User: The target is pyrimidine dimer DNA glycosylase: MRMWLVPPSHMCRKHLLGEHVELHMLLGTLKKGKSITGFLSGGLIDPCRMYKRHGELVREMERRGYAHNSPLTEEECTEALRDYDCSTAHIDINANALELRRRCRECARLIPPEAVQS

The starting binder is a nanobody: QVQLVESGGGLVQAGGSLRLSCAASGSTSSLDIVGWYRQAPGKERELVAAILLRGGDTYYADSVKGRFTISRDNAKNTVYLQMNSLKPEDTAVYYCAALDTRRSELYWGQGTQVTVSS

Structure prediction before any mutation:
């Protein structure tokens, strides 16, 4: 599971849809009480940003005309995180943008050079 | 209540192919996303591929891009993972997961072992 937190307009279709799927799987994992510790320690997820990030991804998917019917409510996220300490997560968004540019040619075309240091 | 039955795992030589199947039964009309996860010993379970049942959009992890194909039989509640050009690092237990996004309910199959020998 990985949250990029890069502006959704900078992400190719594959990575945009991938992060959207990962947020739903993250919520489902939390509701089942399964461990997310490895993803937290790796700086891969920030569960407290899940609701807001989902909305950002959906807005961009709608702008591109991608079909979706996958609501994720604030109430569900709040309930799933009621005992979670939000201060424990940290995502380096600039590092994520660099990694997307390195691993994916499509994202490299979409991410402007000024969004990352050369 | 949803039940997932996986099949198609086994032992295969590097460069070979396998096709995994995930048959869903029960209250399947509310399912929105089906994905394949894999877990190697001592590692976190990772998302390999997913399909949004509405619209048919797909996601692939970078490690399997171009080698694996997720697909759906429109006449059945069955999702497939065609795995080509298999490598020893693809060795893992593969799990089917299905998500009811309205209830944020995540269902798992029992897992099927895939072993790729060099």
């Amino acid at each position: 599971m990985r949250m990029w937190l890069v502006p959704p307009s900078h992400m190719c279709r594959k990575h945009l849809l991938g992060e959207h799927v990962e947020l739903h799987m993250l919520l489902g994992t939390l509701k089942k009480g399964k461990s997310i510790t490895g993803f937290l320690s790796g700086g891969l997820i920030d569960p407290c940003r899940m609701y807001k990030r989902h909305g950002e991804l959906v807005r961009e998917m709608e702008r591109r005309g991608y079909a979706h019917n996958s609501p994720l409510t604030e109430e569900e996220c709040t309930e799933a995180l009621r005992d979670y300490d939000c201060s424990t997560a940290h995502i380096d968004i600039n590092a994520n943008a660099l990694e997307l540019r390195r691993r994916c040619r499509e994202c490299a075309r979409l991410i402007p050079p000024e969004a990352v240091q050369s | 209540q949803v039940q997932l039955v996986e099949s198609g795992g086994g032992l295969v030589q590097a460069g070979g192919s396998l096709r995994l199947s995930c048959a869903a039964s029960g209250s399947t009309s509310s399912l929105d996303i089906v994905g394949w996860y894999r877990q190697a010993p001592g590692k976190e379970r990772e998302l390999v591929a997913a399909i949004l049942l509405r619209g048919g959009d797909t996601y692939y992890a970078d490690s399997v891009k171009g080698r694996f194909t997720i697909s759906r039989d429109n006449a059945k509640n069955t999702v497939y993972l065609q795995m080509n050009s298999l490598k020893p690092e693809d060795t893992a237990v593969y799990y089917c997961a299905a998500l009811d996004t309205r209830r944020s309910e995540l269902y798992w199959g029992q897992g099927t072992q895939v072993t790729v020998s060099s």

Where do they meet?

Expert: All structures and binding outcomes here are computed, not measured. The site is mostly helical. Numbering each chain sequentially, without an antibody scheme, the binder's CDR2 meets target Arg13, Lys14 and Leu17, its framework covers target Glu22 and Met25, and CDR3 reaches target His24, Gly28, Lys31, Ser70 and Pro71.

User: True or false: the nanobody variant with p.Leu99Val and p.Leu106Phe binds less tightly than the start.

Expert: True, it is predicted to bind less tightly. In CDR3, Leu99 originally rests on target His24, and Leu106 on target Met25 and Gly28. The variant has no reliable pose, so contacts cannot explain the loss.

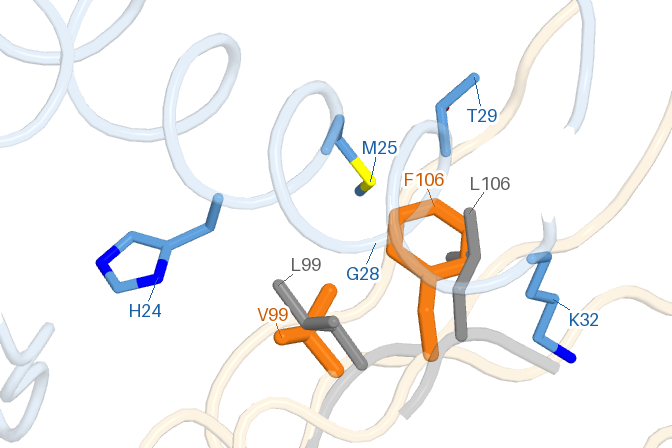
Mutations p.Leu99Val and p.Leu106Phe near target His24, Met25 and Gly28, with old side chains gray, new ones orange and target residues blue. In every panel, a dashed line is a polar contact in that particular model; the discussion ignores those that don't recur across predictions.

User: Does the nanobody bind better with p.Asp57Phe and p.Leu106Ala?

Expert: Yes, predicted binding is better, making this the current lead. In CDR2, Phe57 trades a salt bridge with target Arg13 for packing, and still touches Leu17. Ala106 keeps target Gly28 but leaves Met25. The framework gains hydrogen bonds to target Glu22, Ser41 and Met1, suggesting closer seating, though neither mutation is tested alone.

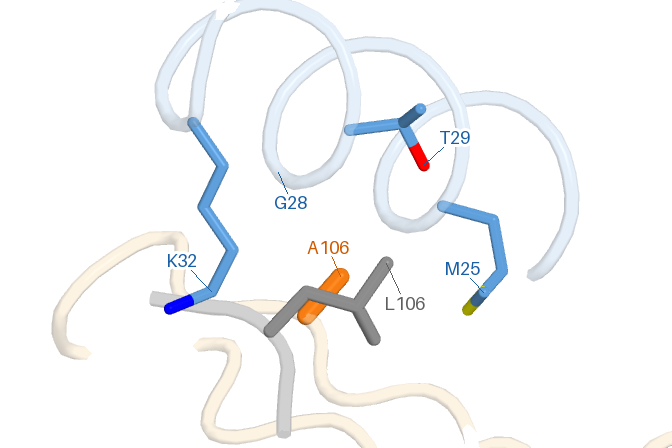
Mutation p.Leu106Ala beside target Met25 and Gly28.

User: Is the variant with p.Phe57Tyr, p.Ala97Met and p.Arg102Leu predicted to bind more strongly?

Expert: No, it appears weaker. Tyr57 adds target Tyr66, and Met97 stays on target Met25, but in CDR3 Leu102 cannot replace arginine's hydrogen bond to target Asn69. Framework bonds to target Ser41, Met1 and Lys14 also disappear, perhaps outweighing the added packing.

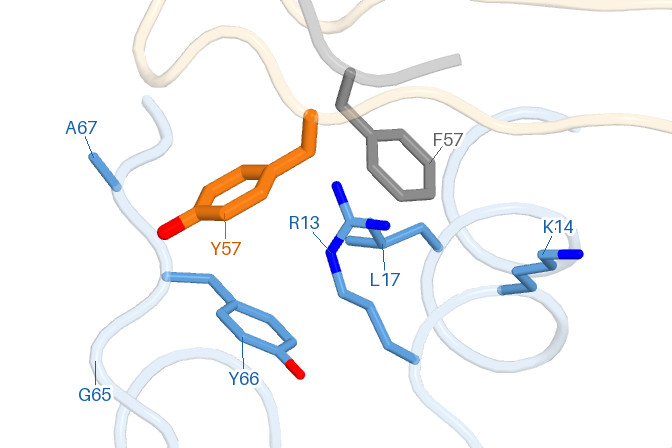
Mutation p.Phe57Tyr beside target Arg13, Leu17 and Tyr66.

User: True or false: p.Arg102Tyr alone weakens binding relative to the current lead.

Expert: True, modelled binding is weaker. Tyrosine lies against target Pro71 but gives up the hydrogen bond to target Asn69, apparently a poor exchange in this setting.

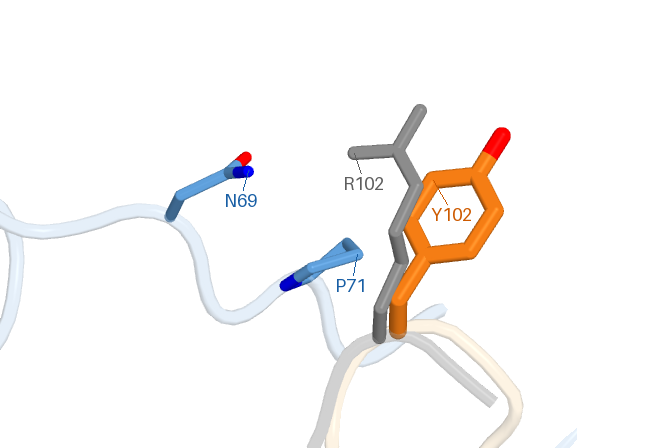
Mutation p.Arg102Tyr beside target Asn69 and Pro71.

User: Does binding improve with p.Phe57Leu, p.Ala106Ser and p.Tyr107Trp?

Expert: No, it is predicted to worsen. Leu57 retains target Arg13 and Leu17 and adds Tyr66. In CDR3, however, Ser106 leaves target Gly28 and only grazes Lys32, while Trp107 loses tyrosine's packing on that lysine. Framework contacts with target Met1, Phe39 and Ser41 also go.

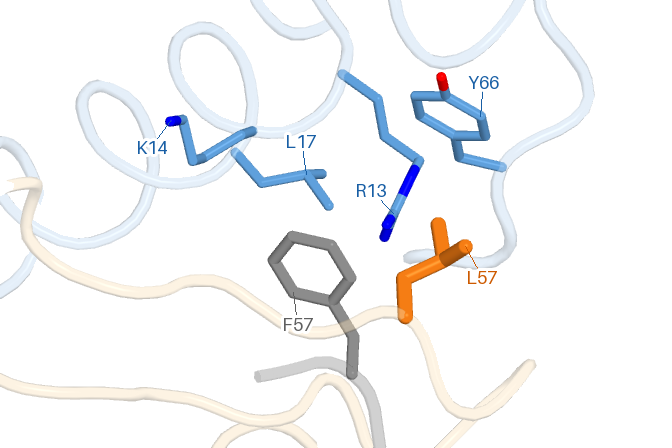
Mutation p.Phe57Leu near target Arg13, Leu17 and Tyr66.

User: Is the p.Phe57Val variant expected to bind more strongly?

Expert: No, more weakly. Phenylalanine lies against target Arg13 and Leu17, whereas valine only brushes Arg13. Valine is hydrophobic too, but probably too short to span this patch.

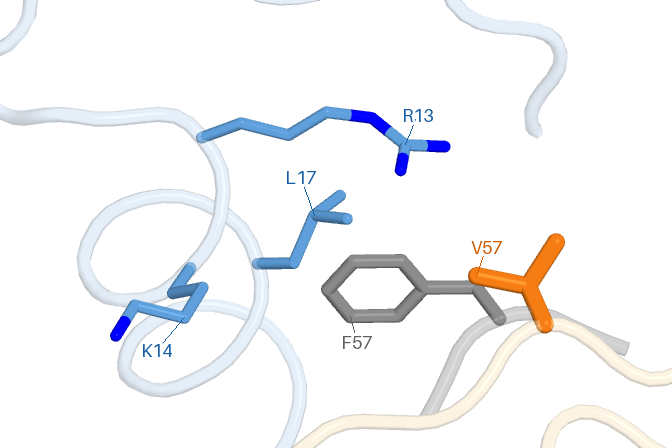
Mutation p.Phe57Val near target Arg13 and Leu17.

User: True or false: the variant with p.Tyr59Gln and p.Leu99Ile binds less tightly than the current lead.

Expert: True, according to the prediction. In CDR2, Gln59 keeps target Gly18 but loses Lys14, while Ile99 preserves packing on target His24 and Met25. The pose shifts, breaking framework hydrogen bonds and bringing binder Arg45 near target Lys34, where like charges may repel.

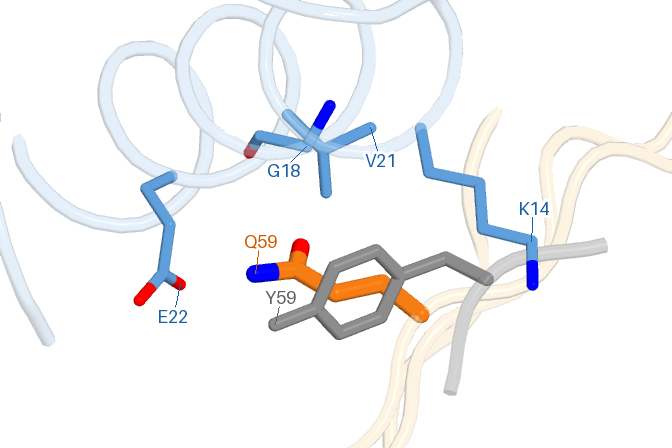
Mutation p.Tyr59Gln near target Lys14 and Gly18.

User: Does the nanobody bind better with p.Arg103Glu and p.Glu105Thr?

Expert: No, computed binding is worse. In the current lead's CDR3, Arg103 makes a backbone hydrogen bond to target Lys31, and Glu105 skims target Gly28. The variant cannot be placed confidently, leaving the cause unclear.

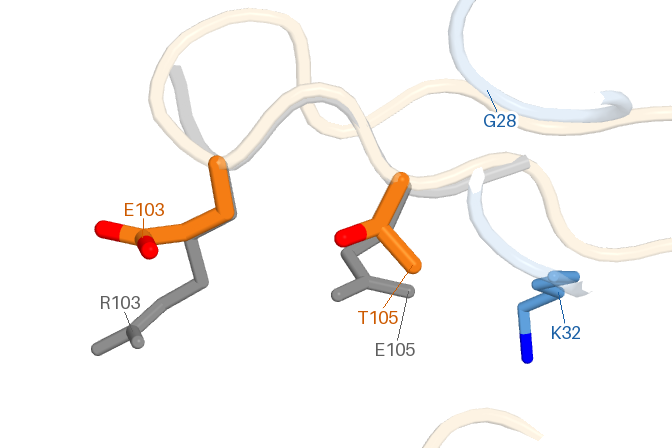
Mutations p.Arg103Glu and p.Glu105Thr with target Gly28 and Lys32.

User: Are p.Tyr59Thr, p.Thr101Leu and p.Ala106Thr together predicted to strengthen binding?

Expert: No, they appear to weaken it. Thr59 gains a hydrogen bond to target Lys14's backbone, CDR3's Leu101 keeps target His24 and Ser70, and Thr106 exchanges target Gly28 for Met25 and Lys32. Meanwhile, binder Arg45 loses target Met1 and Phe39, and Phe57 loses target Arg13, which may cancel those gains.

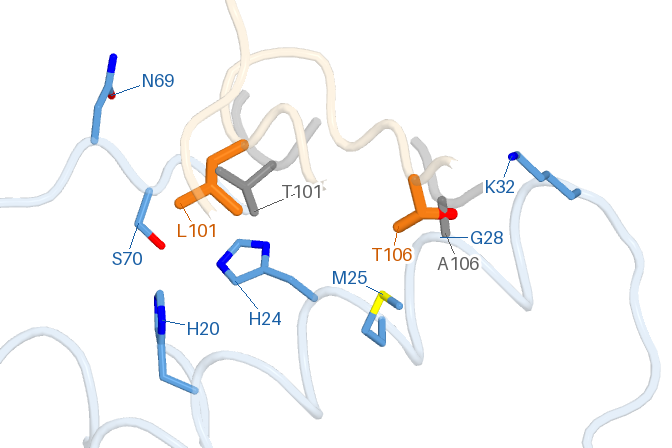
Mutations p.Thr101Leu and p.Ala106Thr near target His24, Met25, Lys32 and Ser70.

User: True or false: combining p.Asp32Tyr, p.Phe57Asp and p.Tyr107Asp loosens binding.

Expert: True, predicted binding is far weaker. Beforehand, CDR1's Asp32 grazes target Asn69, Phe57 covers target Arg13 and Leu17, and Tyr107 meets target Lys32. Replacing those rings with short acids plausibly costs packing, but no dependable pose supports an explanation.

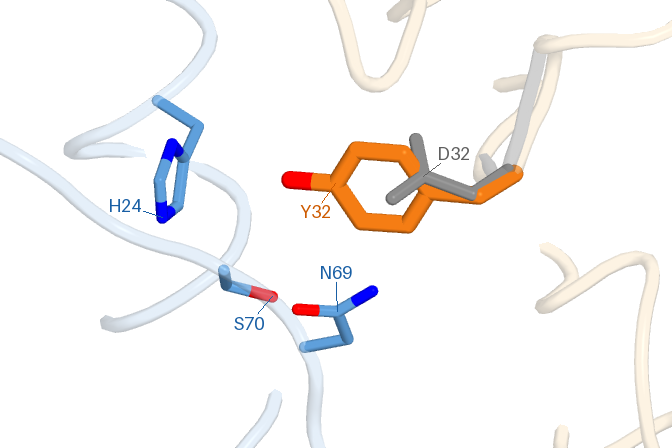
Mutation p.Asp32Tyr, overlaid on the earlier design's pose, near target His24, Asn69 and Ser70.

User: Does the nanobody bind better with p.Tyr59Leu?

Expert: Yes, modelled binding improves, and this becomes the current lead. Leucine keeps target Lys14 and moves from Gly18 to Leu17. A nonpolar side chain probably suits that neighbour and the lysine's hydrocarbon stem. Polar Thr59 also reaches target Leu17, but its accompanying mutations cloud the comparison.

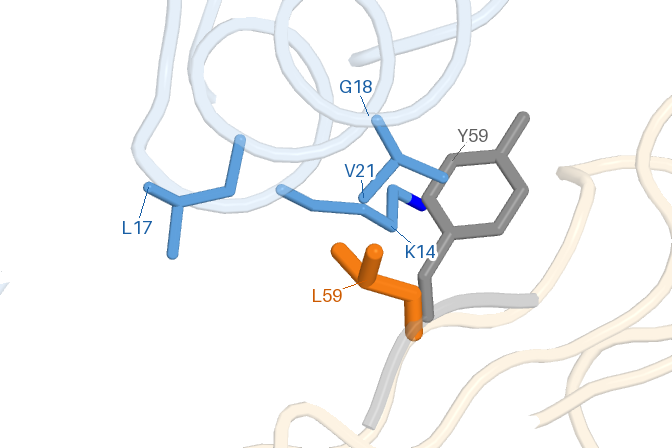
Mutation p.Tyr59Leu beside target Lys14, Leu17 and Gly18.

User: Is the variant with p.Gly55Ala, p.Ala98Phe and p.Arg102Tyr predicted to bind more strongly?

Expert: Yes, it appears stronger, and all three carry forward. In CDR2, Ala55 makes a backbone hydrogen bond to target Arg13, where glycine has no steady contact. Phe98, like alanine, scarcely reaches target Met25. Tyr102 keeps packing on target Asn69 and adds Pro71, while binder Arg54 gains target Ala67 and His68. Since p.Arg102Tyr alone hurts an earlier lead, either its effect depends on context or the other mutations compensate.

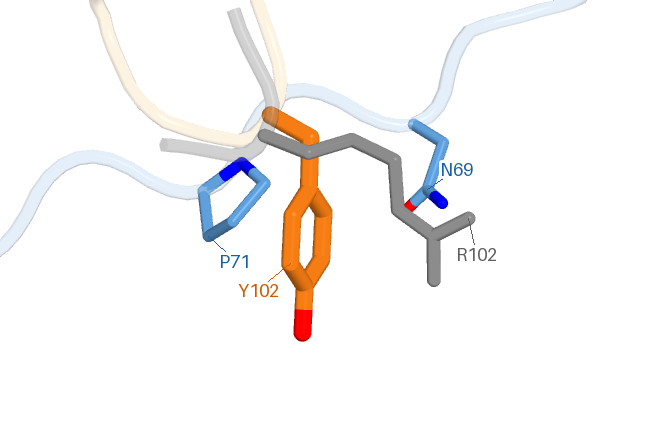
Mutation p.Arg102Tyr near target Asn69 and Pro71.

User: True or false: the variant with p.Phe57Tyr, p.Leu99Thr and p.Arg103Tyr binds less tightly than the current lead.

Expert: True, far less tightly in the prediction. Tyr57 loses target Lys14 and Thr99 loses target His24, although Tyr103 preserves the backbone bond to target Lys31. Binder Thr101 also loses its bond to His24, so a looser hold on that histidine may contribute.

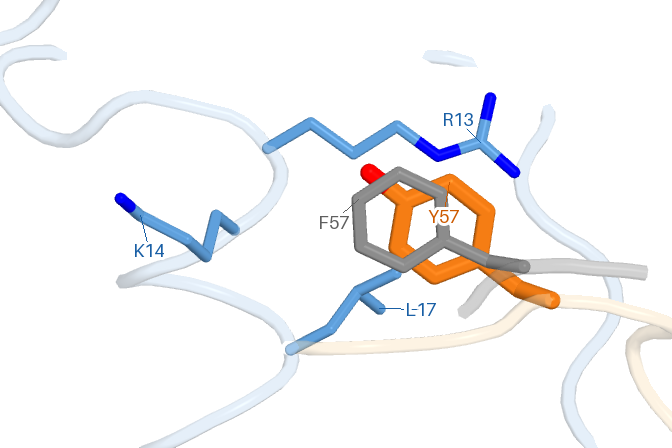
Mutation p.Phe57Tyr near target Arg13, Lys14 and Leu17.

User: Does binding improve with p.Phe57Leu and p.Ser104Thr?

Expert: No, it is computed to be far worse. Leu57 only skims target Arg13 and Leu17, where the ring makes firm contact. In CDR3, Thr104 keeps serine's contacts with target His24 and Leu27 and adds a backbone bond to Lys31, but Ala106 loses its bond to target Lys32. Reduced packing at 57 is a plausible cause, though not isolated.

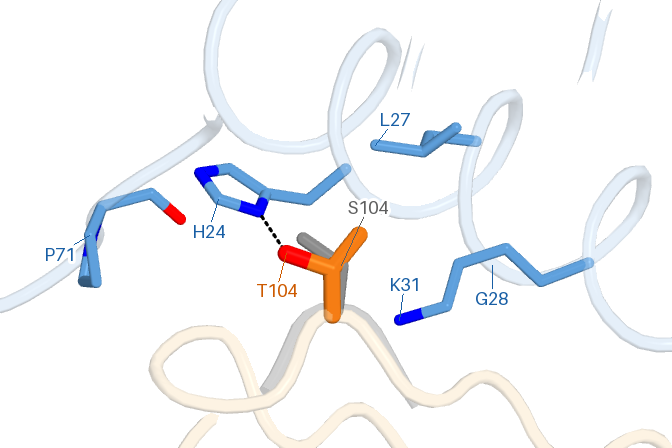
Mutation p.Ser104Thr beside target His24, Leu27 and Lys31.

User: Is the variant with p.Arg54Lys, p.Ser104Thr and p.Tyr107Arg expected to bind more strongly?

Expert: No, it is expected to be far weaker. CDR2's Lys54 hardly reaches the target's Ala67 to Asn69 loop, where arginine nestles. Thr104 moves from target Leu27 toward Pro71, Leu72 and Glu76. Arg107 loses target Lys32, perhaps through charge repulsion.

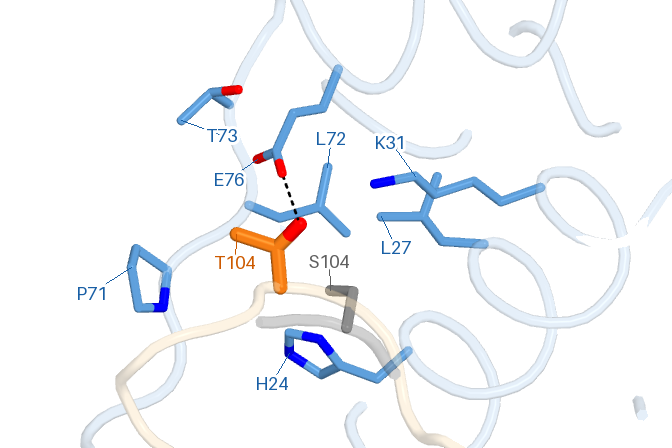
Mutation p.Ser104Thr near target His24, Pro71, Leu72 and Glu76.

User: True or false: combining p.Leu99Tyr, p.Thr101Ile and p.Tyr102Ser loosens binding.

Expert: False; predicted binding is tighter, and this becomes the current lead. Tyr99 gives up target Met25 but adds a hydrogen bond to its packing on His24. Ile101 leaves that histidine, keeps target Ser70 and gains Pro71, while Ser102 lets go of that loop. Binder Asp32 and Gln39 gain hydrogen bonds to target Ser70 and Gly38, respectively. CDR3 seems to redistribute its work, with no single mutation shown to be responsible.

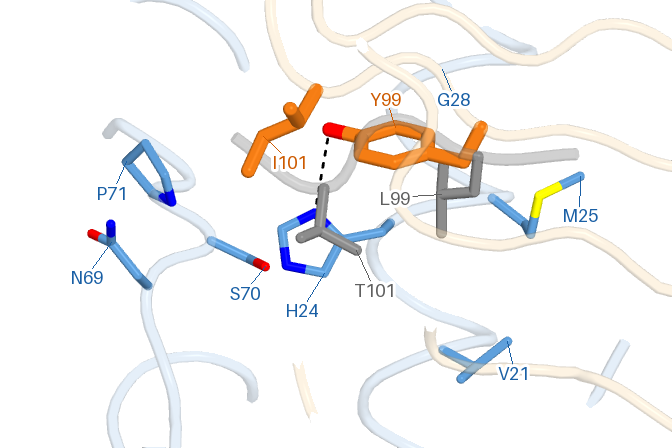
Mutations p.Leu99Tyr and p.Thr101Ile near target His24, Ser70 and Pro71.

User: Which design is best overall?

Expert: This last variant, predicted to bind far better than the start, with a confidently modelled interface: QVQLVESGGGLVQAGGSLRLSCAASGSTSSLDIVGWYRQAPGKERELVAAILLRAGFTLYADSVKGRFTISRDNAKNTVYLQMNSLKPEDTAVYYCAFYDISRSEAYWGQGTQVTVSS

It carries p.Gly55Ala, p.Asp57Phe, p.Tyr59Leu, p.Ala98Phe, p.Leu99Tyr, p.Thr101Ile, p.Arg102Ser and p.Leu106Ala.

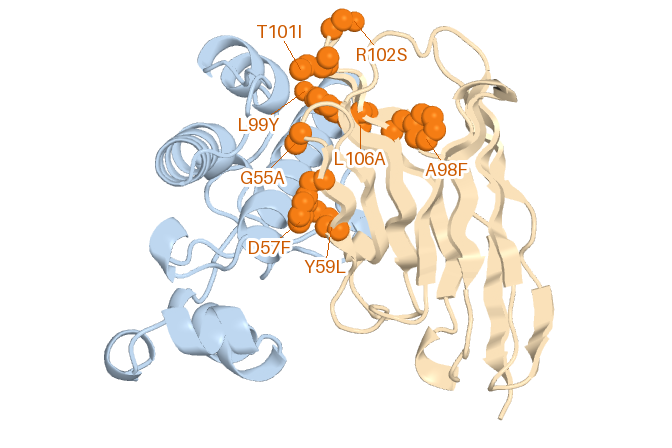
The whole final complex, with the target pale blue, the binder pale orange and side chains differing from the start as orange spheres.

User: What does this target want from a binder?

Expert: In CDR2, the predictions favor hydrophobic side chains near target Arg13, Lys14 and Leu17, despite the positive charges there. Phe57 and Leu59 have support from single mutations, although Leu59 is not among the final model's main contacts.

In CDR3, they favor a hydrogen-bonding aromatic at 99 for target His24, a nonpolar residue at 101 for target Ser70 and Pro71, small Ala106 against target Gly28, Ser104 near target Glu76, and Tyr107 along target Lys32. These preferences come from combined mutations and are less certain. The framework also carries the interface, with Tyr37 bonding to target Glu22, Arg45 to target Met1 and Phe39, and Asp62 to target Lys14, while Trp108 covers target Met25.

The predictions argue against shrinking Phe57, putting a charge at 107, or adding local contacts at the expense of the framework's hydrogen bonds.